Antibody recognition of a basic surface on a Bastillevirus tRNA methyltransferase

The surface covered by the antibody was rich in lysine and arginine, with aromatic and proline side chains among the charges. It belonged to the tRNA (cytosine34-2-O-)-methyltransferase of Bastillevirus, of which the sequence shown may be one domain. All structures and binding outcomes here were predictions, with no measured affinity behind them.

Target: MAGRDEIKNLTWQEAKEYMRRGKIVRHDSWSGYQNLWIMTGSEIAKQFSWGFGEMVGEPYIQDTYVYQDKKNRIHFGKKPPKSLRKDNDWIVCGTWTDKR

Starting antibody Fv: VH: QVQLVQSGPEVKKPGASVKVSCKASGYISPKSAISWVRQAPGQGLEWLGWIKPINGETNYAQKFQGRVTMTTDTSTSTASMELRSLRSDDTAVYYCARNVPEDGFFDDDGDPGRLDPWGQGTLVTVSS VL: DIQMTQSPVSLSASVGDRVTITCRASQSVDDDLNWYQQKPGRAPKLLIYYANNLQTGGPSRFSGRGSETEFSLTISSLQPEDFATYYCQQTWDPPYTFGQGTKLEIK

In silico complex, binder last:
């Protein structure tokens, strides 16, 4: 398969599925280091070192969009504009993982 | 704290027009839209369209295209909806509602989203 | 047009019950879905936006879930003041259609 590390022309729905599996996406129209991914509830708990058994029960933690803008600022919980969510110009550009 | 106050009830004959007004009693962001929704007696909610006060841009449901006109008057903080060529099945309560701006990536993400607050409703009765 | 189908059409439940109302879209609406509560003779009131965000001042017993085509509204412990009709609305594609409503009656 040519270009095995370039998964592109994704719909927004397909891009979300990749993000739920730990991938980082960008929109074809973006420049610089603009990136988008999803931190799942489990990943959020892991990053903050929350022990499910030590908290009151096992809390539900919502999956959250994480957007890195072209000035390298990180935004939580913000959605892409609807115009971008309606096209098929999404590209897988990396993998988000806890690297510790 | 924003309130939307609508004009009073109307009784019209088939073929006439009606204009419902909606006045804001507080600050509304220029990027907010005003949406219009109706509810026939005992029925559910039906979206008519929206207007953006900042530039007059509108989006009408296709069912009403050609019969509806939405306008705003920023000097009076008033939105209006006119429905022409009335039929008996246009009998409904007509609501205006502020479209709350979305908190998106970009400052210009003003697409219609959630409706809050709503006006009190205006009953329009169309009967011969 | 995107059709929004709510289930059940009506529901009777007792104070303290956990109640779940569902909303199905005829095509994906991402998470662009709102829930409104309407009491008899009153205008609708925003309850949940973007599928799962409780509107400011809303009771914490209300929660929303879902994405794409399948959504639900849950009341964890039904109170007498929750007697109302509930509507979902998609805001993905115009016309921004509502579900047909679910009437919740308290026994």
């Amino acid at each position: 398969m040519a270009g095995r590390d370039e998964i592109k022309n994704l719909t927004w729905q397909e891009a979300k599925e990749y993000m739920r599996r730990g991938k980082i996406v960008r929109h074809d129209s973006w420049s610089g280091y603009q990136n988008l991914w999803i931190m799942t509830g489990s990943e959020i708990a892991k990053q903050f070192s929350w022990g499910f058994g030590e908290m009151v029960g096992e809390p539900y933690i919502q999956d959250t969009y994480v957007y890195q803008d072209k000035k390298n600022r990180i935004h939580f919980g913000k959605k892409p504009p609807k115009s971008l969510r309606k096209d098929n110009d999404w590209i897988v550009c990396g993998t988000w993982t806890d690297k510790r | 704290q924003v309130q939307l106050v609508q004009s009073g009830p109307e009784v019209k004959k088939p073929g006439a027009s009606v204009k419902v007004s909606c006045k804001a009693s507080g600050y509304i962001s220029p990027k907010s839209a005003i949406s219009w929704v109706r509810q026939a007696p005992g029925q559910g909610l039906e979206w008519l369209g929206w207007i953006k006060p900042i530039n007059g841009e509108t989006n009408y449901a296709q069912k009403f295209q050609g019969r509806v006109t939405m306008t705003t008057d920023t000097s009076t903080s008033t939105a209006s909806m006119e429905l022409r060529s009335l039929r008996s099945d246009d009998t409904a309560v007509y609501y205006c509602a502020r479209n709350v701006p979305e908190d998106g990536f970009f400052d210009d993400d003003g697409d219609p989203g959630r409706l809050d607050p709503w006006g009190q409703g205006t009953l329009v009765t169309v009967s011969s | 047009d995107i059709q929004m189908t709510q289930s059940p059409v009506s529901l009777s439940a007792s104070v303290g019950d956990r109640v779940t109302i569902t909303c199905r879209a005829s095509q994906s609406v991402d998470d662009d879905l709102n829930w409104y509560q309407q009491k008899p003779g009153r205008a609708p009131k925003l309850l949940i936006y973007y599928a799962n965000n409780l509107q400011t001042g809303g009771p914490s017993r209300f929660s929303g879930r879902g994405s794409e085509t399948e959504f639900s509204l849950t009341i964890s412990s039904l109170q007498p003041e929750d007697f109302a009709t509930y509507y979902c609305q998609q805001t993905w594609d115009p016309p921004y259609t509502f579900g047909q409503g679910t009437k919740l009656e308290i026994k």

Antibody residues are marked HC (heavy chain) or LC (light chain) and numbered sequentially along each chain; unmarked residues belong to the target. At the start, CDR-H3 lay against the loop from Lys78 to Pro81, while the light chain reached the helical residues Trp12, Lys16, Lys82, Arg85 and Lys86. Each variant was made from the best design so far, called the reference, and compared with it.

1. With LC D30Q, the reference was predicted to remain the better binder. LC Asp30, in CDR-L1, had formed salt bridges with Lys16 and Arg85, and had packed against and hydrogen-bonded to Trp12. The variant could not be placed reliably on the target. Glutamine can hydrogen-bond but is longer and uncharged, so this site probably favored a short acidic side chain.

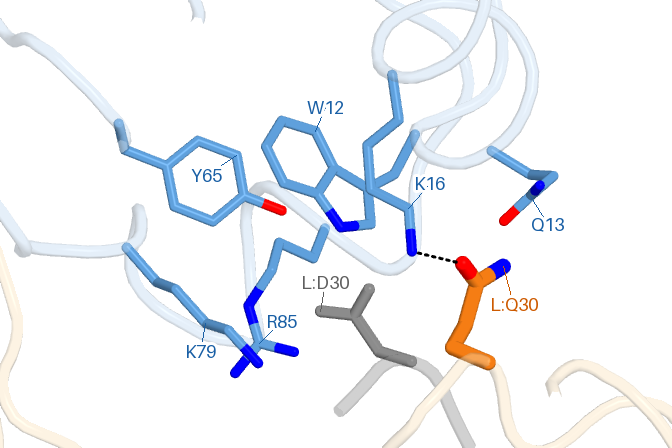
LC D30Q near Trp12, Lys16 and Arg85, with the old side chain gray, the new one orange and target residues blue. Dashes in these pictures mark polar contacts in a single prediction; the discussion ignores those that don't recur across predictions.

2. The HC F106W + LC S28T + LC D30W + LC W92I variant looked, in the model, like a far worse binder than the reference. HC Phe106 had rested on Pro81, and LC Ser28 had only grazed Gln13. LC Trp92, in CDR-L3, had lain against Lys82, Arg85 and Lys86, with a backbone hydrogen bond to Lys86. No dependable binding arrangement emerged. Isoleucine lacks the broad ring that suits long basic side chains, and the LC Asp30 charge was gone again, but neither loss could be singled out.

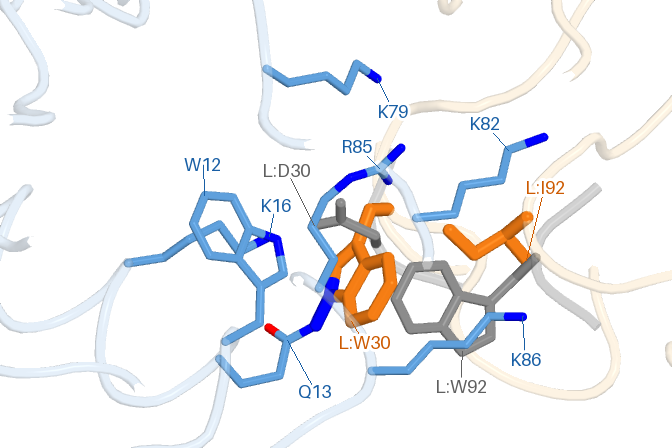
LC D30W + LC W92I near Trp12, Lys16, Lys82, Arg85 and Lys86.

3. Following LC T91Q + LC D93Y, the target was expected to be bound less well than by the reference. In CDR-L3, LC Thr91 had hydrogen-bonded to Lys82 through its backbone, and LC Asp93 had paired with Lys86. The variant's position was uncertain. Tyrosine could not preserve the salt bridge, and the longer glutamine may have disturbed the loop.

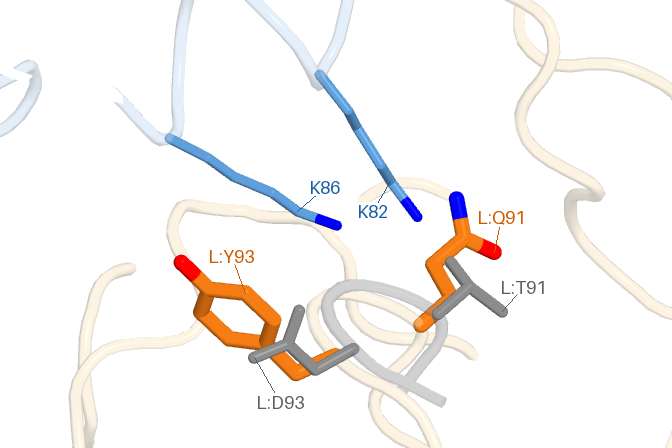
LC T91Q + LC D93Y near Lys82 and Lys86.

4. With HC D103M, the reference was matched in predicted binding. HC Asp103, in CDR-H3, had formed a salt bridge with Lys78, whereas methionine found no lasting contact. The bridge from framework residue LC Glu68 to Arg20 also disappeared. Both pairs seemed dispensable, perhaps because exposed charges are nearly as well satisfied by water.

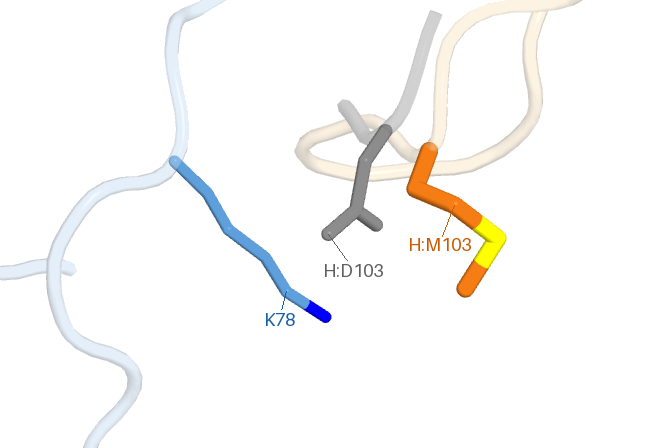
HC D103M near Lys78.

5. The HC F106L variant looked neither better nor worse than the reference in the calculation. Leucine packed on Pro81 as phenylalanine had, HC Asp108 joined it there, and LC Glu68 again lost Arg20. In this form of the loop, an aliphatic side chain apparently covered the proline as well as an aromatic one.

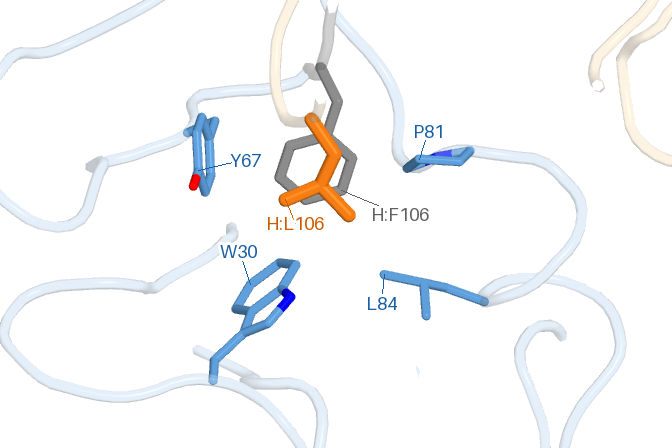
HC F106L near Trp30, Tyr67, Pro81 and Leu84.

6. Following HC F105P + HC F106Y, predicted binding was better than that of the reference. HC Phe105 had occupied a patch formed by Trp30, Leu36, Tyr67 and Lys78 through Pro81. HC Tyr106 took over most of that patch and added a hydrogen bond to the Lys78 backbone, while HC Pro105 settled against Tyr67, His75 and Lys78. HC Asp107 gained a salt bridge with Lys70, and HC Asp111 gained one with Arg85 and packed on Pro81, although HC Asp103 lost its bridge to Lys78. Proline may have shaped the loop to present the tyrosine, which offers both a ring and a hydroxyl. Neither replacement was tested alone, and the pair entered the new reference.

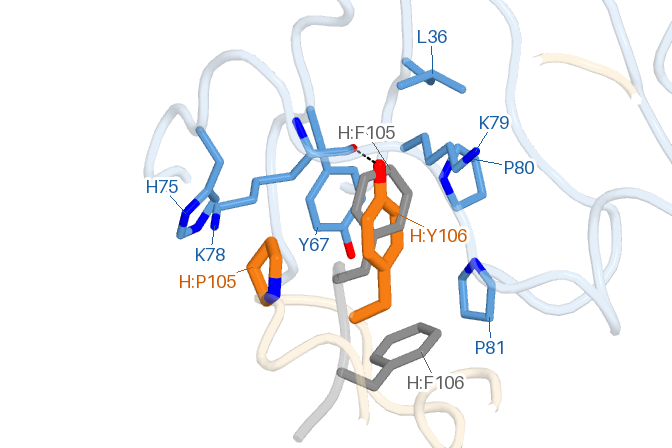
HC F105P + HC F106Y near Tyr67, His75, Lys78, Lys79, Pro80 and Pro81.

7. With HC E102Q + HC Y106D + HC D107G + LC D32T, the reference was computed to be much the better binder. HC Glu102 had merely brushed Lys78, but the other replacements removed the HC Tyr106 ring, the HC Asp107 bridge to Lys70, and the LC Asp32 bridges to Lys79 and Arg85. The model found no convincing fit. Packing and charge pairing probably suffered together, in unknown proportions.

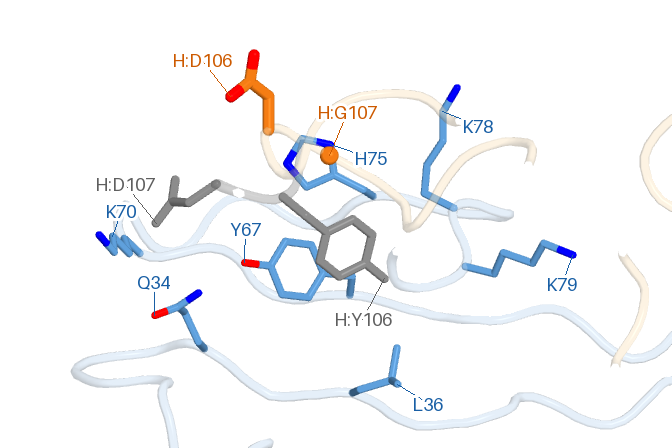
HC Y106D + HC D107G near Tyr67, Lys70, Lys78 and Lys79, with the variant laid onto the earlier design's pose.

8. The HC D103W + LC Y96K variant looked far weaker than the reference in predicted binding. HC Asp103 had by then been only marginally in touch with Lys78, while LC Tyr96, in CDR-L3, had hydrogen-bonded to Lys82. The complex was left poorly defined. A lysine facing Lys82 would be expected to repel it, although the bulky tryptophan may also have interfered.

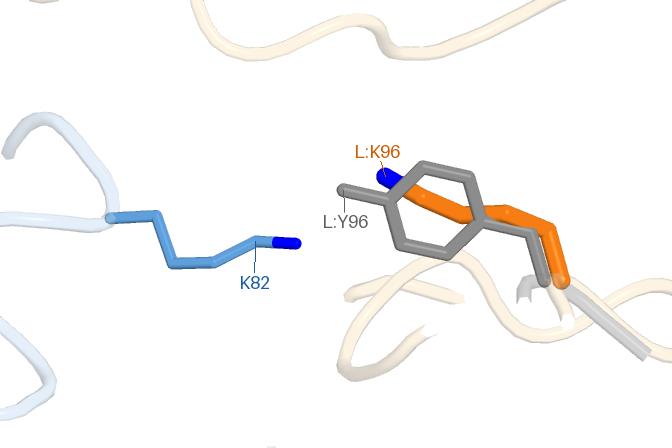
LC Y96K near Lys82.

9. Following HC P112L, the target was predicted to be bound better than by the reference. HC Pro112, in CDR-H3, had made no persistent contact, and leucine only grazed Lys82. So little contact did not explain the gain; removing proline's backbone constraint may have helped the loop settle. The replacement was carried forward.

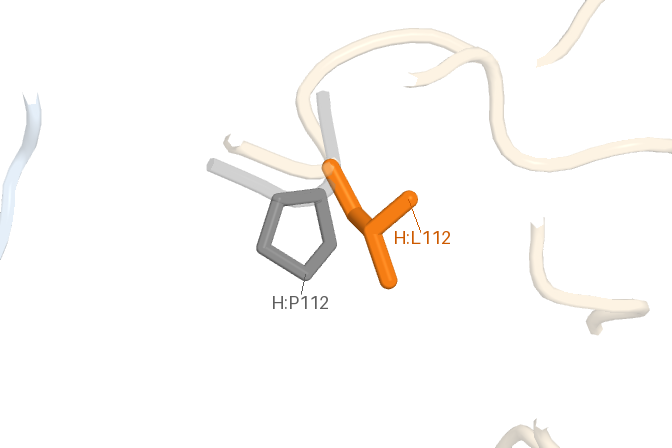
HC P112L, with no target residue close enough to be drawn.

10. With HC D108L + HC D111W + LC D30E + LC Y50N, the reference remained far ahead in modelled binding. HC Asp108 had packed on Pro81 and hydrogen-bonded to Ser83. HC Asp111 had lain against Pro81 and Lys82, bonding to the Lys82 backbone and pairing with Arg85. LC Tyr50, in CDR-L2, had covered Lys79. No trustworthy placement was obtained. Nonpolar side chains probably suited the polar CDR-H3 sites poorly, and asparagine offered Lys79 no ring. Glutamate kept the charge of LC Asp30 toward Lys16 and Arg85, but its own effect could not be judged.

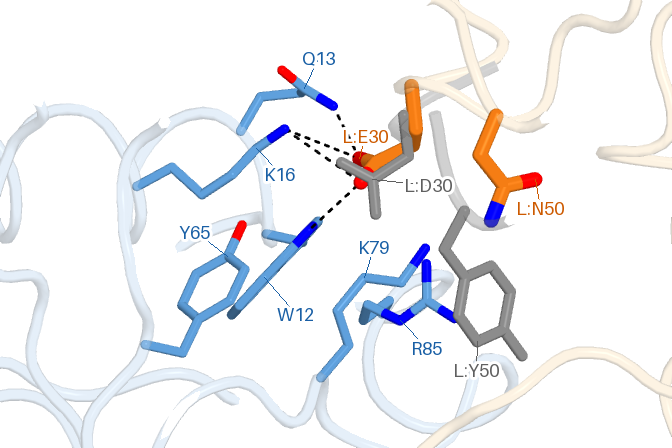
LC D30E + LC Y50N near Trp12, Lys16, Lys79 and Arg85.

11. The HC G110V variant looked about equal to the reference as a predicted binder. Neither glycine nor valine held a contact with the target, so this CDR-H3 position apparently had room for a small branched side chain but gained nothing from it. The glycine stayed.

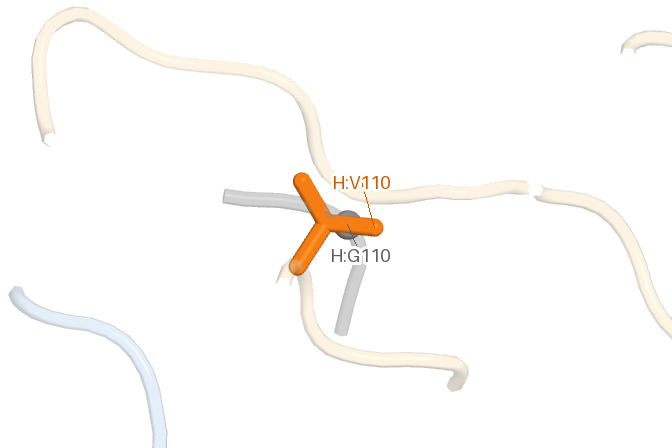
HC G110V, with no target residue near enough to appear.

12. Following HC P53L + HC G104N + HC D108S + HC D109E, computed binding surpassed that of the reference. HC Asn104 packed on Pro81 where glycine had made no steady contact, and HC Tyr106 extended its packing to Leu84. HC Ser108 gave up the aspartate's packing and its hydrogen bond to Ser83, and, like HC Glu109, only skimmed the region of Pro81 and Ser83. Position HC 53, in CDR-H2, stayed clear of the target, and LC Arg65 lost contact with Tyr60. A closer fit around Pro81 and Leu84 may have outweighed the losses, though no single replacement could be credited. All four were retained.

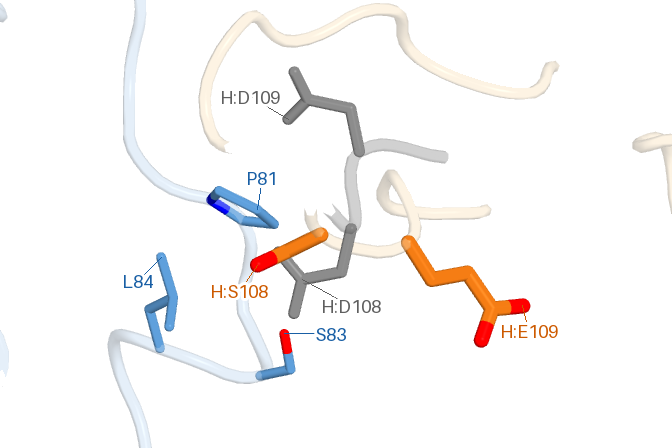
HC D108S + HC D109E near Pro81, Ser83 and Leu84.

13. With HC Y106R + HC D107L + HC S108K + LC D93E, the reference was predicted to be the better binder by a wide margin. The antibody shifted on the target. HC Arg106 abandoned the tyrosine's extensive packing and only brushed Gln34 and Tyr67, HC Leu107 lost the bridge to Lys70, and HC Lys108 held no contact. HC Pro105 left His75, HC Asp111 lost its bridge to Arg85, and LC Trp92 its backbone bond to Lys86. LC Glu93 still paired with Lys86, and new bridges joined HC Glu102 to Arg85 and HC Asp103 to Lys78. These apparently could not offset the lost ring and the positive charge brought to a basic surface.

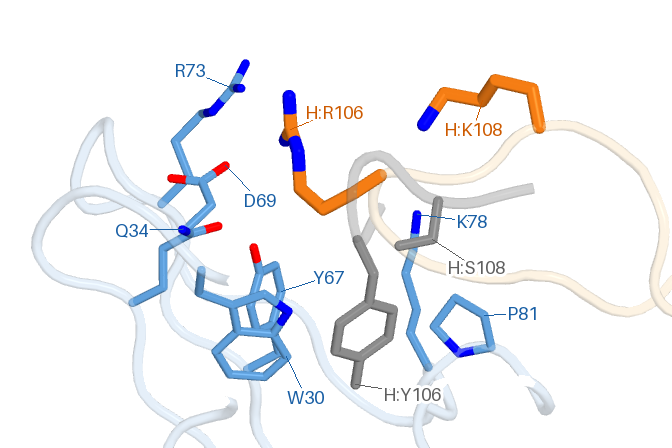
HC Y106R + HC S108K near Trp30, Gln34, Tyr67, Lys78 and Pro81.

14. The HC Y106E + LC D30M variant looked like a far worse binder than the reference in the model. It removed both the ring packed among Trp30, Tyr67 and Pro81 and the carboxylate paired with Lys16 and Arg85, and its binding position was unresolved. Despite the nearby lysines, glutamate was probably a poor substitute on a largely nonpolar patch, though the methionine may have shared responsibility.

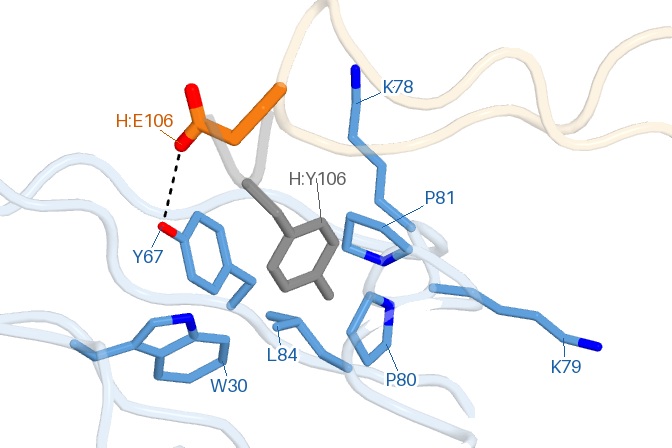
HC Y106E near Trp30, Tyr67, Lys78, Pro81 and Leu84.

15. Following HC S108D + HC G110R + LC N52T + LC Y96L, the target was expected to be bound less well than by the reference. HC Asp108 recovered its hydrogen bond to Ser83 and packed on Pro81 and Leu84, while LC Thr52, in CDR-L2, turned a glancing contact with Gln62 into a hydrogen bond. However, LC Leu96 lost the tyrosine's bond to Lys82, and HC Arg110 added positive charge without a steady contact, where glycine had grazed Pro81. The new bonds at the edge seemingly counted for less than these changes.

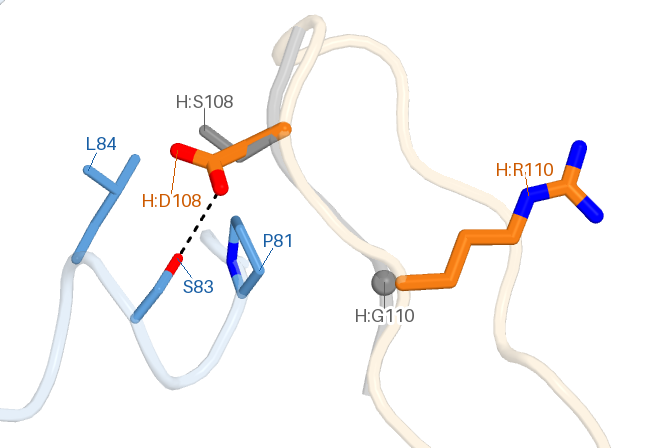
HC S108D + HC G110R near Pro81, Ser83 and Leu84.

The best design overall was variant 12, carrying HC P53L + G104N + F105P + F106Y + D108S + D109E + P112L and an unchanged light chain. It was predicted to bind far better than the starting antibody, with moderate confidence in the modelled interface.

Final design: VH: QVQLVQSGPEVKKPGASVKVSCKASGYISPKSAISWVRQAPGQGLEWLGWIKLINGETNYAQKFQGRVTMTTDTSTSTASMELRSLRSDDTAVYYCARNVPEDNPYDSEGDLGRLDPWGQGTLVTVSS VL: DIQMTQSPVSLSASVGDRVTITCRASQSVDDDLNWYQQKPGRAPKLLIYYANNLQTGGPSRFSGRGSETEFSLTISSLQPEDFATYYCQQTWDPPYTFGQGTKLEIK

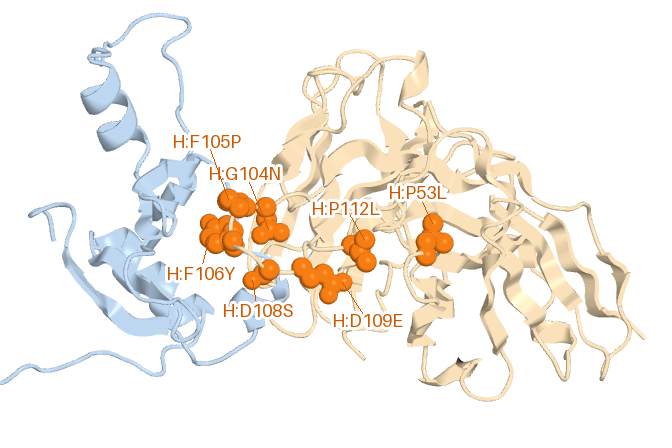
The final complex, with the target pale blue, the antibody pale orange and side chains that differ from the start as orange spheres.

The predictions favored an aromatic anchor surrounded by acidic side chains. HC Tyr106 supplied the anchor, packing on Trp30, Tyr67, Lys78 through Pro81 and Leu84 and bonding to the Lys78 backbone, with HC Pro105 and HC Asn104 packed alongside. Carboxylates met the basic residues: LC Asp30 at Lys16 and Arg85, LC Asp31 at Lys79, LC Asp32 at Lys79 and Arg85, LC Glu68 at Lys16, LC Asp93 at Lys86, HC Asp107 at Lys70 and HC Asp111 at Arg85. Light-chain aromatics completed the fit, with LC Tyr50 on Lys79, LC Trp92 along Lys82, Arg85 and Lys86, and LC Tyr96 hydrogen-bonded to Lys82. HC 112 favored leucine over proline, while HC 103 tolerated methionine and HC 110 valine.

The predictions argued against neutralizing LC Asp30. On the less direct evidence of combined replacements, they also disfavored a charged side chain at HC 106, loss of the light-chain aromatics or of several acidic partners, and any added lysine or arginine facing this already positive surface.